# Designing a minibinder against a RelE/StbE family toxin

The target is a bacterial type II toxin-antitoxin system mRNA interferase toxin of the RelE/StbE family.

Target sequence: MAAYRVVLTPAAERQLAKMPHQAREMVAAVLVALGTNPRPTGCIKLSGTEDLWRIRVRQYRVIYQILDAELIVTIVKVGDRKDVYR

Starting binder: MVLIVKYKGRELFIIGPPSEHIPEAERRFQEIARELMKQGLSIDEFREEMWRRMIEAIKEIESQ

In silico complex, binder last:
Amino acid sequence: MAAYRVVLTPAAERQLAKMPHQAREMVAAVLVALGTNPRPTGCIKLSGTEDLWRIRVRQYRVIYQILDAELIVTIVKVGDRKDVYR
Amino acid sequence: MVLIVKYKGRELFIIGPPSEHIPEAERRFQEIARELMKQGLSIDEFREEMWRRMIEAIKEIESQ
Repeated sequence: MAAYRVVLTPAAERQLAKMPHQAREMVAAVLVALGTNPRPTGCIKLSGTEDLWRIRVRQYRVIYQILDAELIVTIVKVGDRKDVYR
Repeated sequence: MVLIVKYKGRELFIIGPPSEHIPEAERRFQEIARELMKQGLSIDEFREEMWRRMIEAIKEIESQ
């Protein structure tokens, strides 16, 4: 079974590092799981863009890109729902 | 598994592949990171080689 490589943009890394420890651990676990299944239950494809997706982790949103041909998931942004869409 | 590595002035979050042998995989990933930090790689090269080496390590562990 193919595993997707999950990588974070510098912005996503900074956002994850700023989270409270417990929230960061919860988000990180979801990011690891995206490597096995990048389209889990509850994911939403964002309109108007190709291969951009969103998932929810409690109050946080994770915006990510899926490149199936390359088996890469890129975490573009992570943040509170009010901040992640800016 | 997530490794947090301070490298070239940045704090990198490296997402590893899933593994049923997490304690052994974690030890191996930490060893790989320490080795690669000595090789003068750019951050991009470090991420690429880290991924390649982590996949190799998981295959070795799962083949035992």

All structures and binding outcomes here are computational predictions, not experimental measurements.

## The binder's second strand and second helix

The first candidate combines R10Q, G16V and W51T. Binder R10 forms a salt bridge with target E13, G16 grazes target V32, and W51 rests against target Y4 and R5. This variant looks like a far worse predicted binder than the starting design, and cannot be placed reliably on the target. Losing the broad tryptophan ring may contribute, but the replacements cannot be separated.

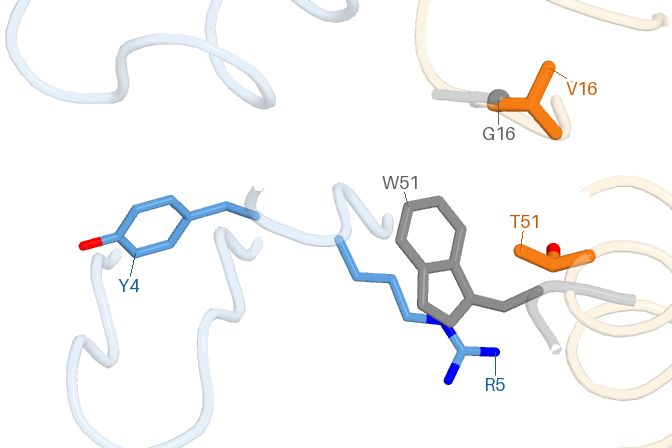
W51T and G16V near target Y4 and R5, with old side chains gray, new ones orange and target residues blue. Only one of the repeated predictions is pictured each time, with dashes for its possible hydrogen bonds; a bond that most other predictions lack is treated as absent in the text.

Next come E11K, I15L and E48K. Binder E11 brushes target E13 and A17, I15 sits among target V6, L8, L31 and V32, and E48 pairs with target R5. Together they greatly destabilize the modelled complex, leaving its geometry uncertain. A lysine facing R5 could turn attraction into repulsion, among other possible causes.

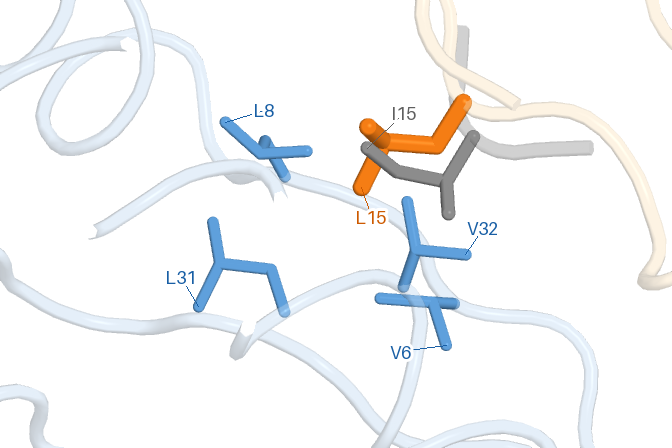
I15L with target V6, L8, L31 and V32.

L12S, I15R and P18E alter the same buried isoleucine and two binder residues that only skim target E13 and T36, respectively. This sequence is predicted to bind much more loosely. No dependable arrangement emerges, and a charge in the greasy patch around binder position 15 is a natural suspect.

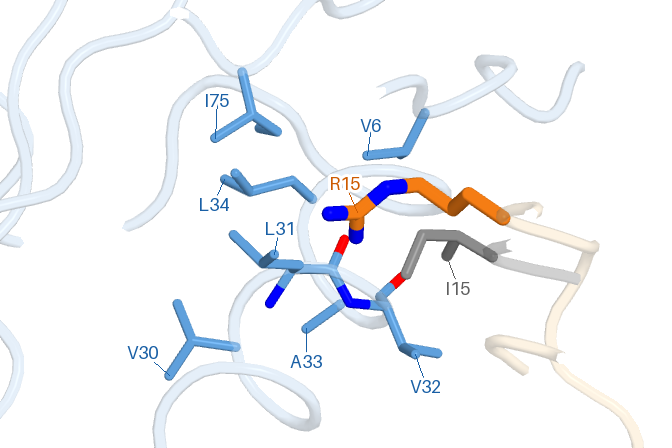
I15R, laid onto the earlier design's pose, near target V6, L31, V32 and their neighbors.

I15R alone probes that contact with target V6, L8, L31 and V32. Predicted binding deteriorates sharply, again without a settled pose. Arginine is thus enough to do the damage, probably because these hydrocarbon side chains offer neither room nor a partner for its charge.

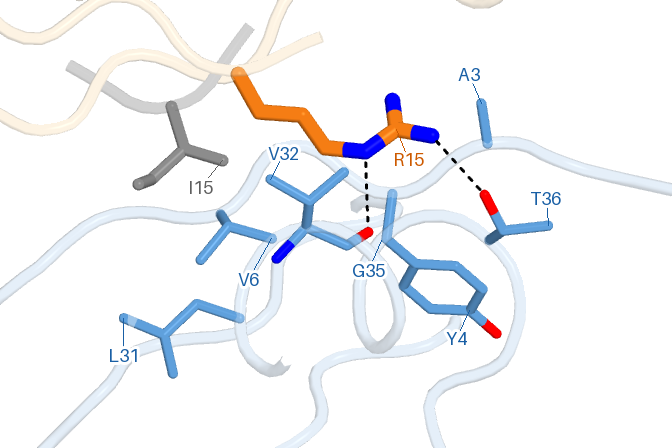
I15R with target residues including V6, L31, V32 and T36.

F13N replaces a binder ring that lies against target L8, E13, L16, A17 and R24, while its backbone hydrogen-bonds to target E13. The variant looks like a worse predicted binder than the best design so far, and its position is unresolved. Asparagine keeps the backbone groups but presumably cannot cover this largely nonpolar surface.

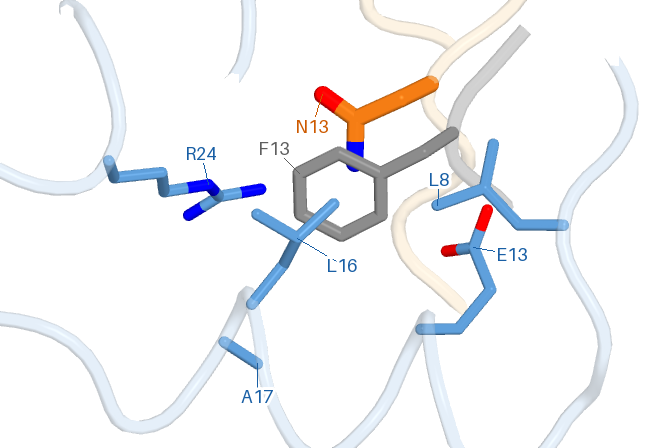
F13N with target L8, E13, L16, A17 and R24.

M1I and L12D change binder residues in marginal contact with target V32 and E13, respectively. The pair strongly destabilizes the computed complex, which has no reliable geometry. Such slight contacts explain little, though aspartate is a poor strand former and might also repel target E13.

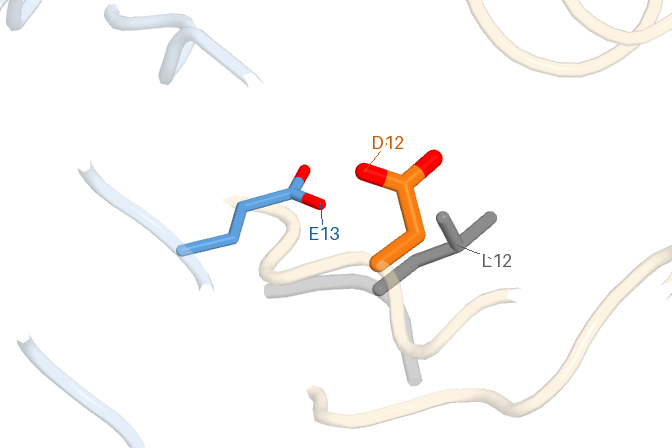
L12D beside target E13.

I15L returns with E48M, changing the binder's contact with target V6, L8, L31 and V32 and removing its salt bridge to target R5. This sequence is expected to bind more loosely, and no trustworthy pose is found. Both new residues are hydrophobic, so greasiness alone is evidently not enough.

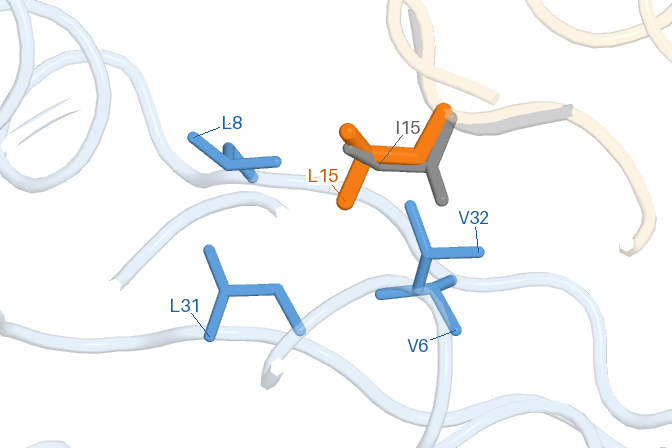
I15L among target V6, L8, L31 and V32.

Another candidate joins I15L, at that same patch, to L12Y and A25I. Binder L12 just reaches target E13, and A25, in the first helix, has no lasting target contact. Predicted binding deteriorates badly, with the placement again in doubt. Leucine may fit position 15 poorly because it branches farther from the backbone than isoleucine, but it is never tested alone.

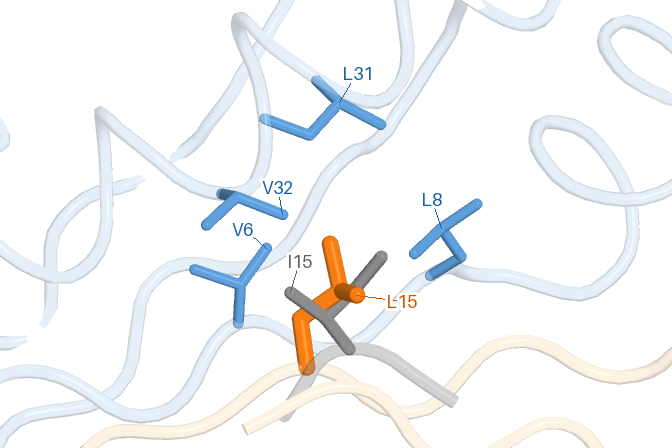
I15L facing target V6, L8, L31 and V32.

## Around target E13

R10A and E11D remove the salt bridge from binder R10 to target E13 and shorten a glutamate that brushes target E13 and A17. The model rates this variant neither better nor worse than the best design so far, so it is not kept. Binder A10 makes no steady contact, D11 still grazes target E13, and I15 loses its contact with target L31. The bridge seems dispensable, perhaps because it is exposed to water.

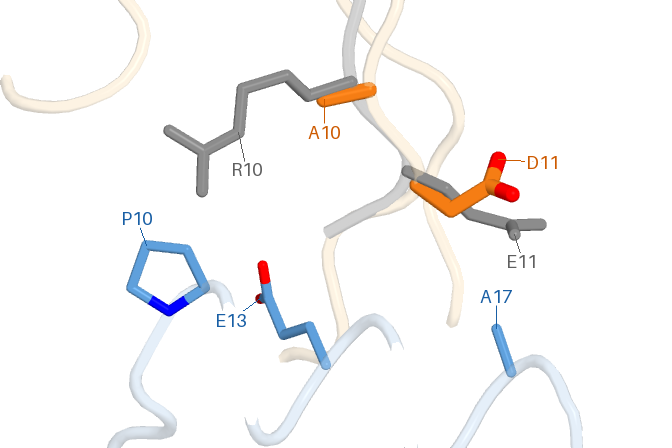
E11D and R10A near target P10, E13 and A17.

F13Y adds a hydroxyl to the ring lying on target L8, E13, L16, A17 and R24, and P18H replaces a binder loop residue that skims target T36. The predicted stability of the complex is essentially unchanged, and neither is carried forward. Binder Y13 keeps the backbone hydrogen bond and the ring contacts except that with target L8. Binder H18 lightly touches target V32 and T36, and W51 gains target A3. Tyrosine appears to be an adequate substitute.

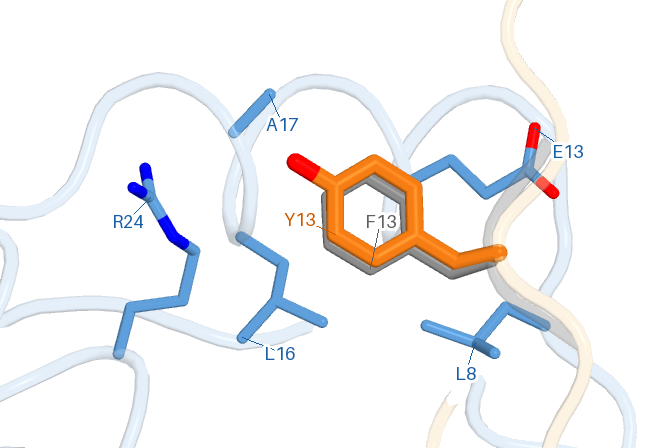
F13Y with target L8, E13, L16, A17 and R24.

F13L puts an aliphatic side chain in place of the same ring, between target L8 and R24. The sequence is predicted to bind more loosely, with no well-defined pose. Taken with asparagine and tyrosine, this suggests that the site wants a broad, flat aromatic group.

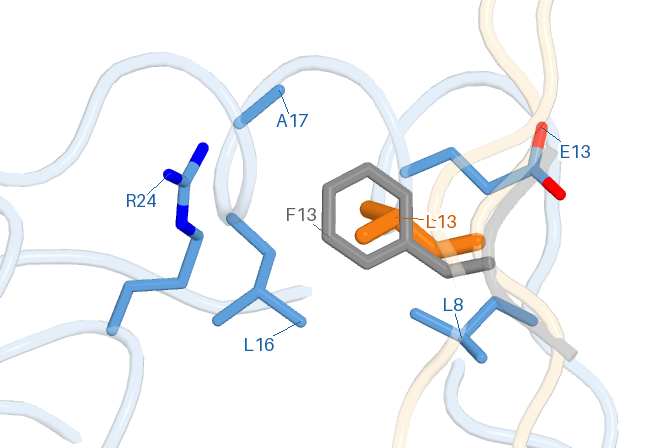
F13L with target L8, E13, L16, A17 and R24.

## The hydrophobic patch and target R5

V2I enlarges a first-strand binder residue that grazes target A28 and V32, while E48L removes the salt bridge to target R5. Predicted binding improves, and this becomes the best design so far. Binder I2 now sits against target A28, L48 lies along target R5, and P18 settles onto target V32. Arginine has a hydrocarbon stem, and covering it with leucine may be worth more than an exposed ion pair, although either replacement could be responsible.

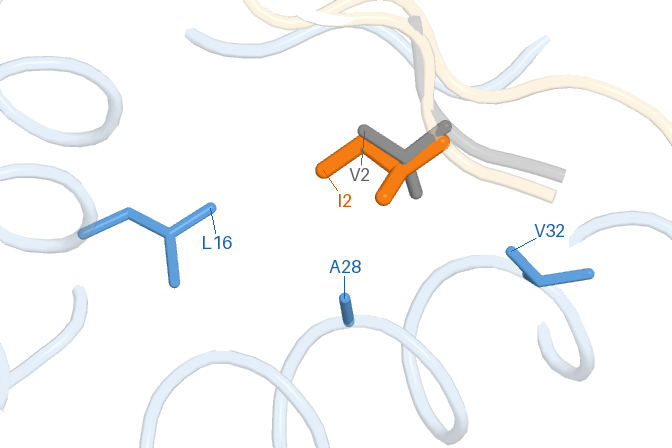
V2I near target L16, A28 and V32.

On that background come F13Y, I15V and M37K. Binder F13 here touches target E13, L16, A17 and R24, I15 contacts target V6, L8, L31 and V32, and M37 has no steady target contact. The variant looks like a better predicted binder, and all three are carried forward. Binder Y13 keeps its backbone hydrogen bond but leaves target R24, V15 holds target V6 and V32, and I2 gains target L31. Binder K37 stays off the interface. Valine preserves isoleucine's beta branching and may let the strand seat more comfortably, but the credit cannot be assigned.

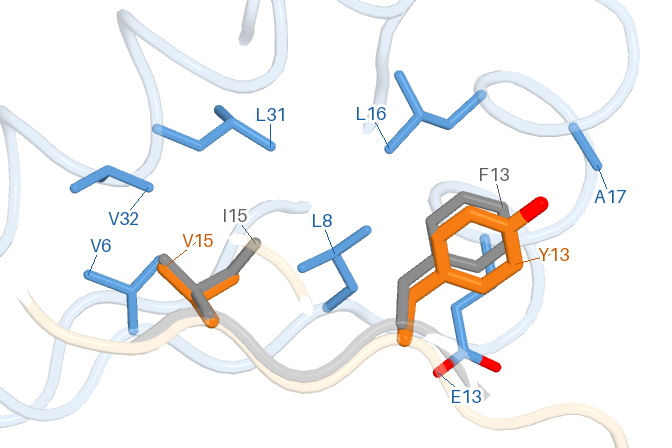
F13Y and I15V with target V6, L8, E13, L16, A17, L31 and V32.

L48F, I55Y and I58L all fall in the binder's second helix, where L48 covers target R5 and neither isoleucine steadily touches the target. They greatly destabilize the modelled complex. Binder F48 still lies on target R5, Y55 grazes target A3, and L58 makes no lasting contact. These contacts do not explain the loss, though the new rings might disturb how the helix fits against the rest of the binder.

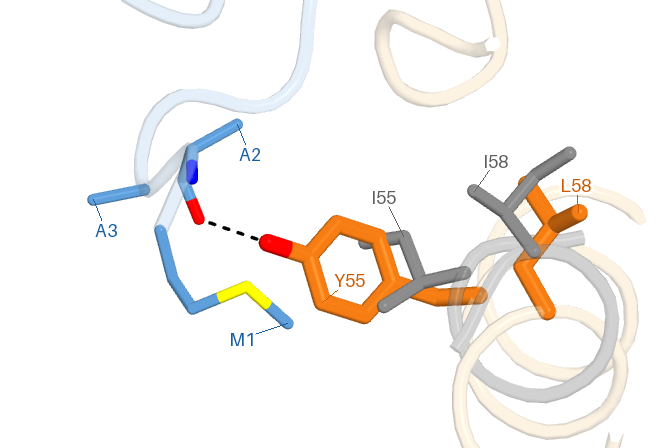
I55Y and I58L near target M1, A2 and A3.

I2V restores the original valine where binder I2 touches target A28 and L31. This sequence is predicted to bind more tightly and becomes the best design so far. Binder V2 keeps target A28, and V15 picks up target L31, so the smaller residue may let the strands sit closer. The result also hints that E48L drove the earlier gain, although the background has since changed.

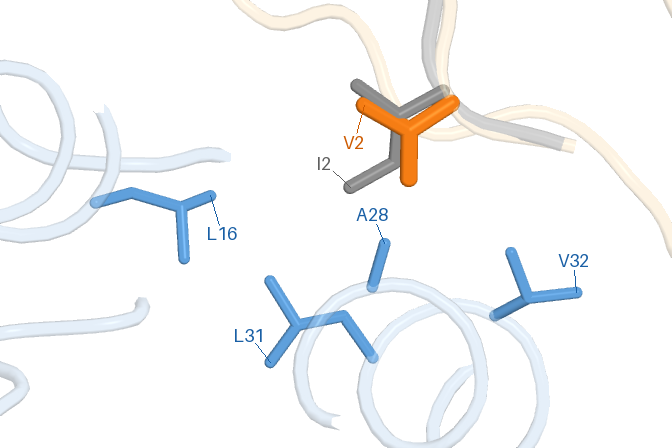
I2V with target L16, A28, L31 and V32.

## The second helix and the interface rim

I55V trims a binder residue with no persistent target contact. Predicted binding deteriorates. Valine makes no contact either, so any explanation is indirect, perhaps poorer internal packing or a less stable helix.

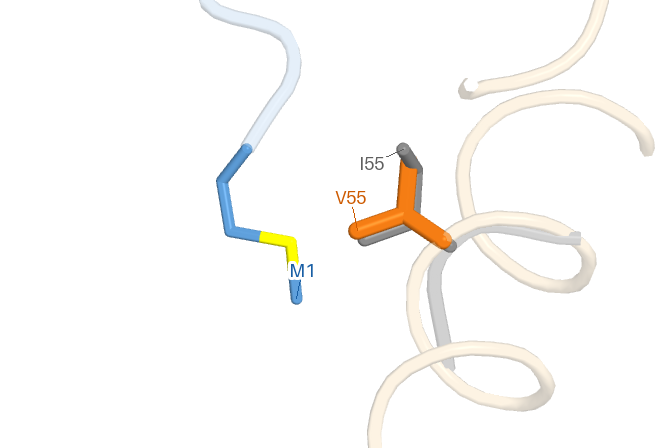
I55V with target M1.

R47M removes the salt bridge from binder R47 to target E13. The variant looks like a far worse predicted binder than the best design so far. Methionine only brushes target R5. It is long but uncharged, which suggests that this ion pair matters much more than the one from binder R10.

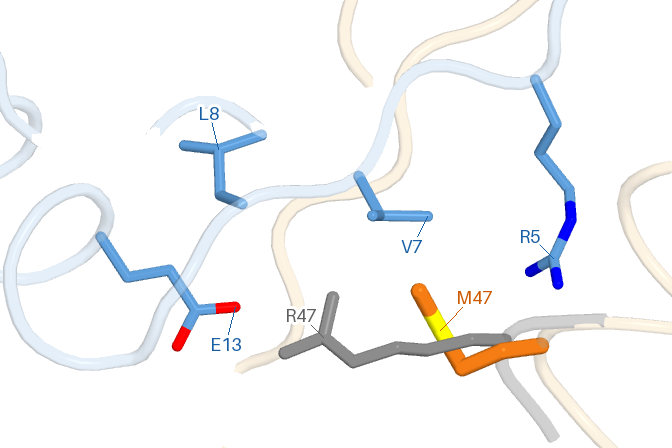
R47M with target R5, V7, L8 and E13.

E11Q, V15A and L48W change binder residues that respectively skim target E13 and A17, contact target V6, L31 and V32, and cover target R5. The combination severely destabilizes the computed complex, leaving no reliable pose. Alanine may underfill the patch and tryptophan may crowd its site, but neither is isolated.

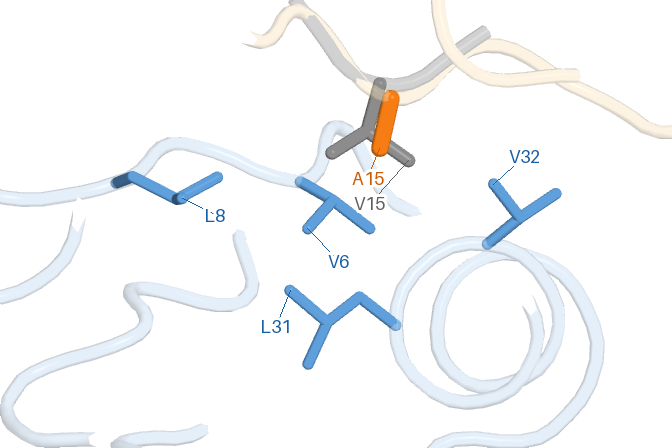
V15A with target V6, L8, L31 and V32.

P17Y replaces a proline at the end of the binder's second strand, in light contact with target A2 and V32. The sequence is expected to bind far more loosely. Binder Y17 lies against target A3, and Y13 gains target L8, so the new contacts do not account for the result. Proline's rigidity may help shape the adjoining loop.

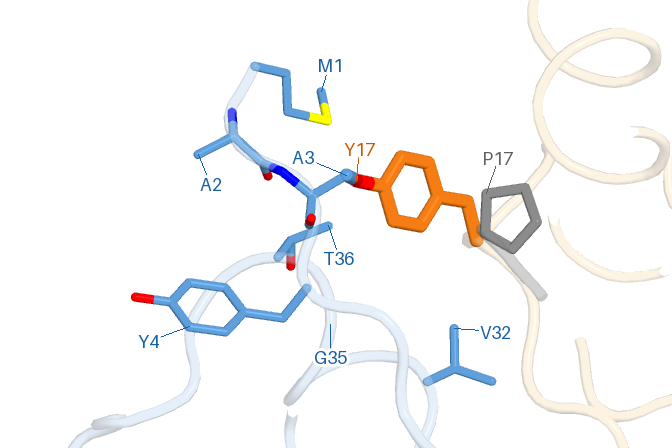
P17Y near target M1, A2, A3, Y4, V32, G35 and T36.

## What this target wants

The best design overall is the one reached with I2V, which differs from the start by F13Y, I15V, M37K and E48L. It is predicted to bind far better than the starting design, with a confidently modelled interface.

Final binder: MVLIVKYKGRELYIVGPPSEHIPEAERRFQEIARELKKQGLSIDEFRLEMWRRMIEAIKEIESQ

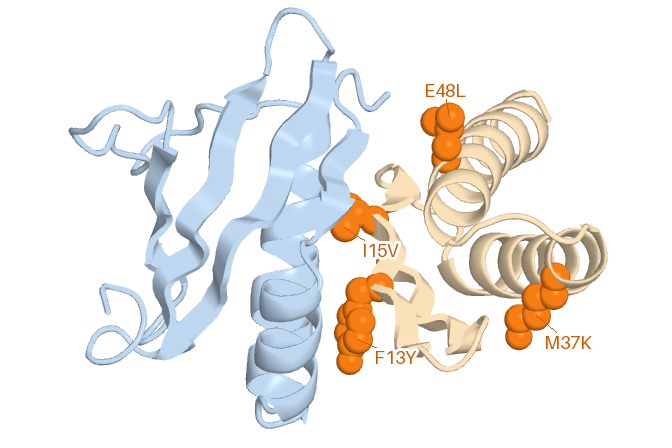
The final complex, with the target pale blue, the binder pale orange and side chains that differ from the start as orange spheres.

The predictions favor a binder strand with an aromatic ring at position 13, against target E13, L16 and A17, and a backbone hydrogen bond to target E13. Position 15 suits a beta-branched hydrophobic residue, valine in the best design, facing target V6, L31 and V32. Binder V2 and P18 extend this nonpolar surface over target A28 and V32.

On the binder's second helix, they favor arginine at 47 to pair with target E13, and leucine at 48 beside W51 to cover target R5, although neither of those last two positions is varied alone. The salt bridge from binder R10 appears optional.

The predictions argue against arginine at binder position 15, nonaromatic residues at 13 and loss of the charge at 47. Leucine or alanine at 15 and aromatic rings at 48 are also suspect, though seen only in combinations. Binder P17 and I55 are best retained, since replacing either lowers predicted binding even though they make little or no contact with the target.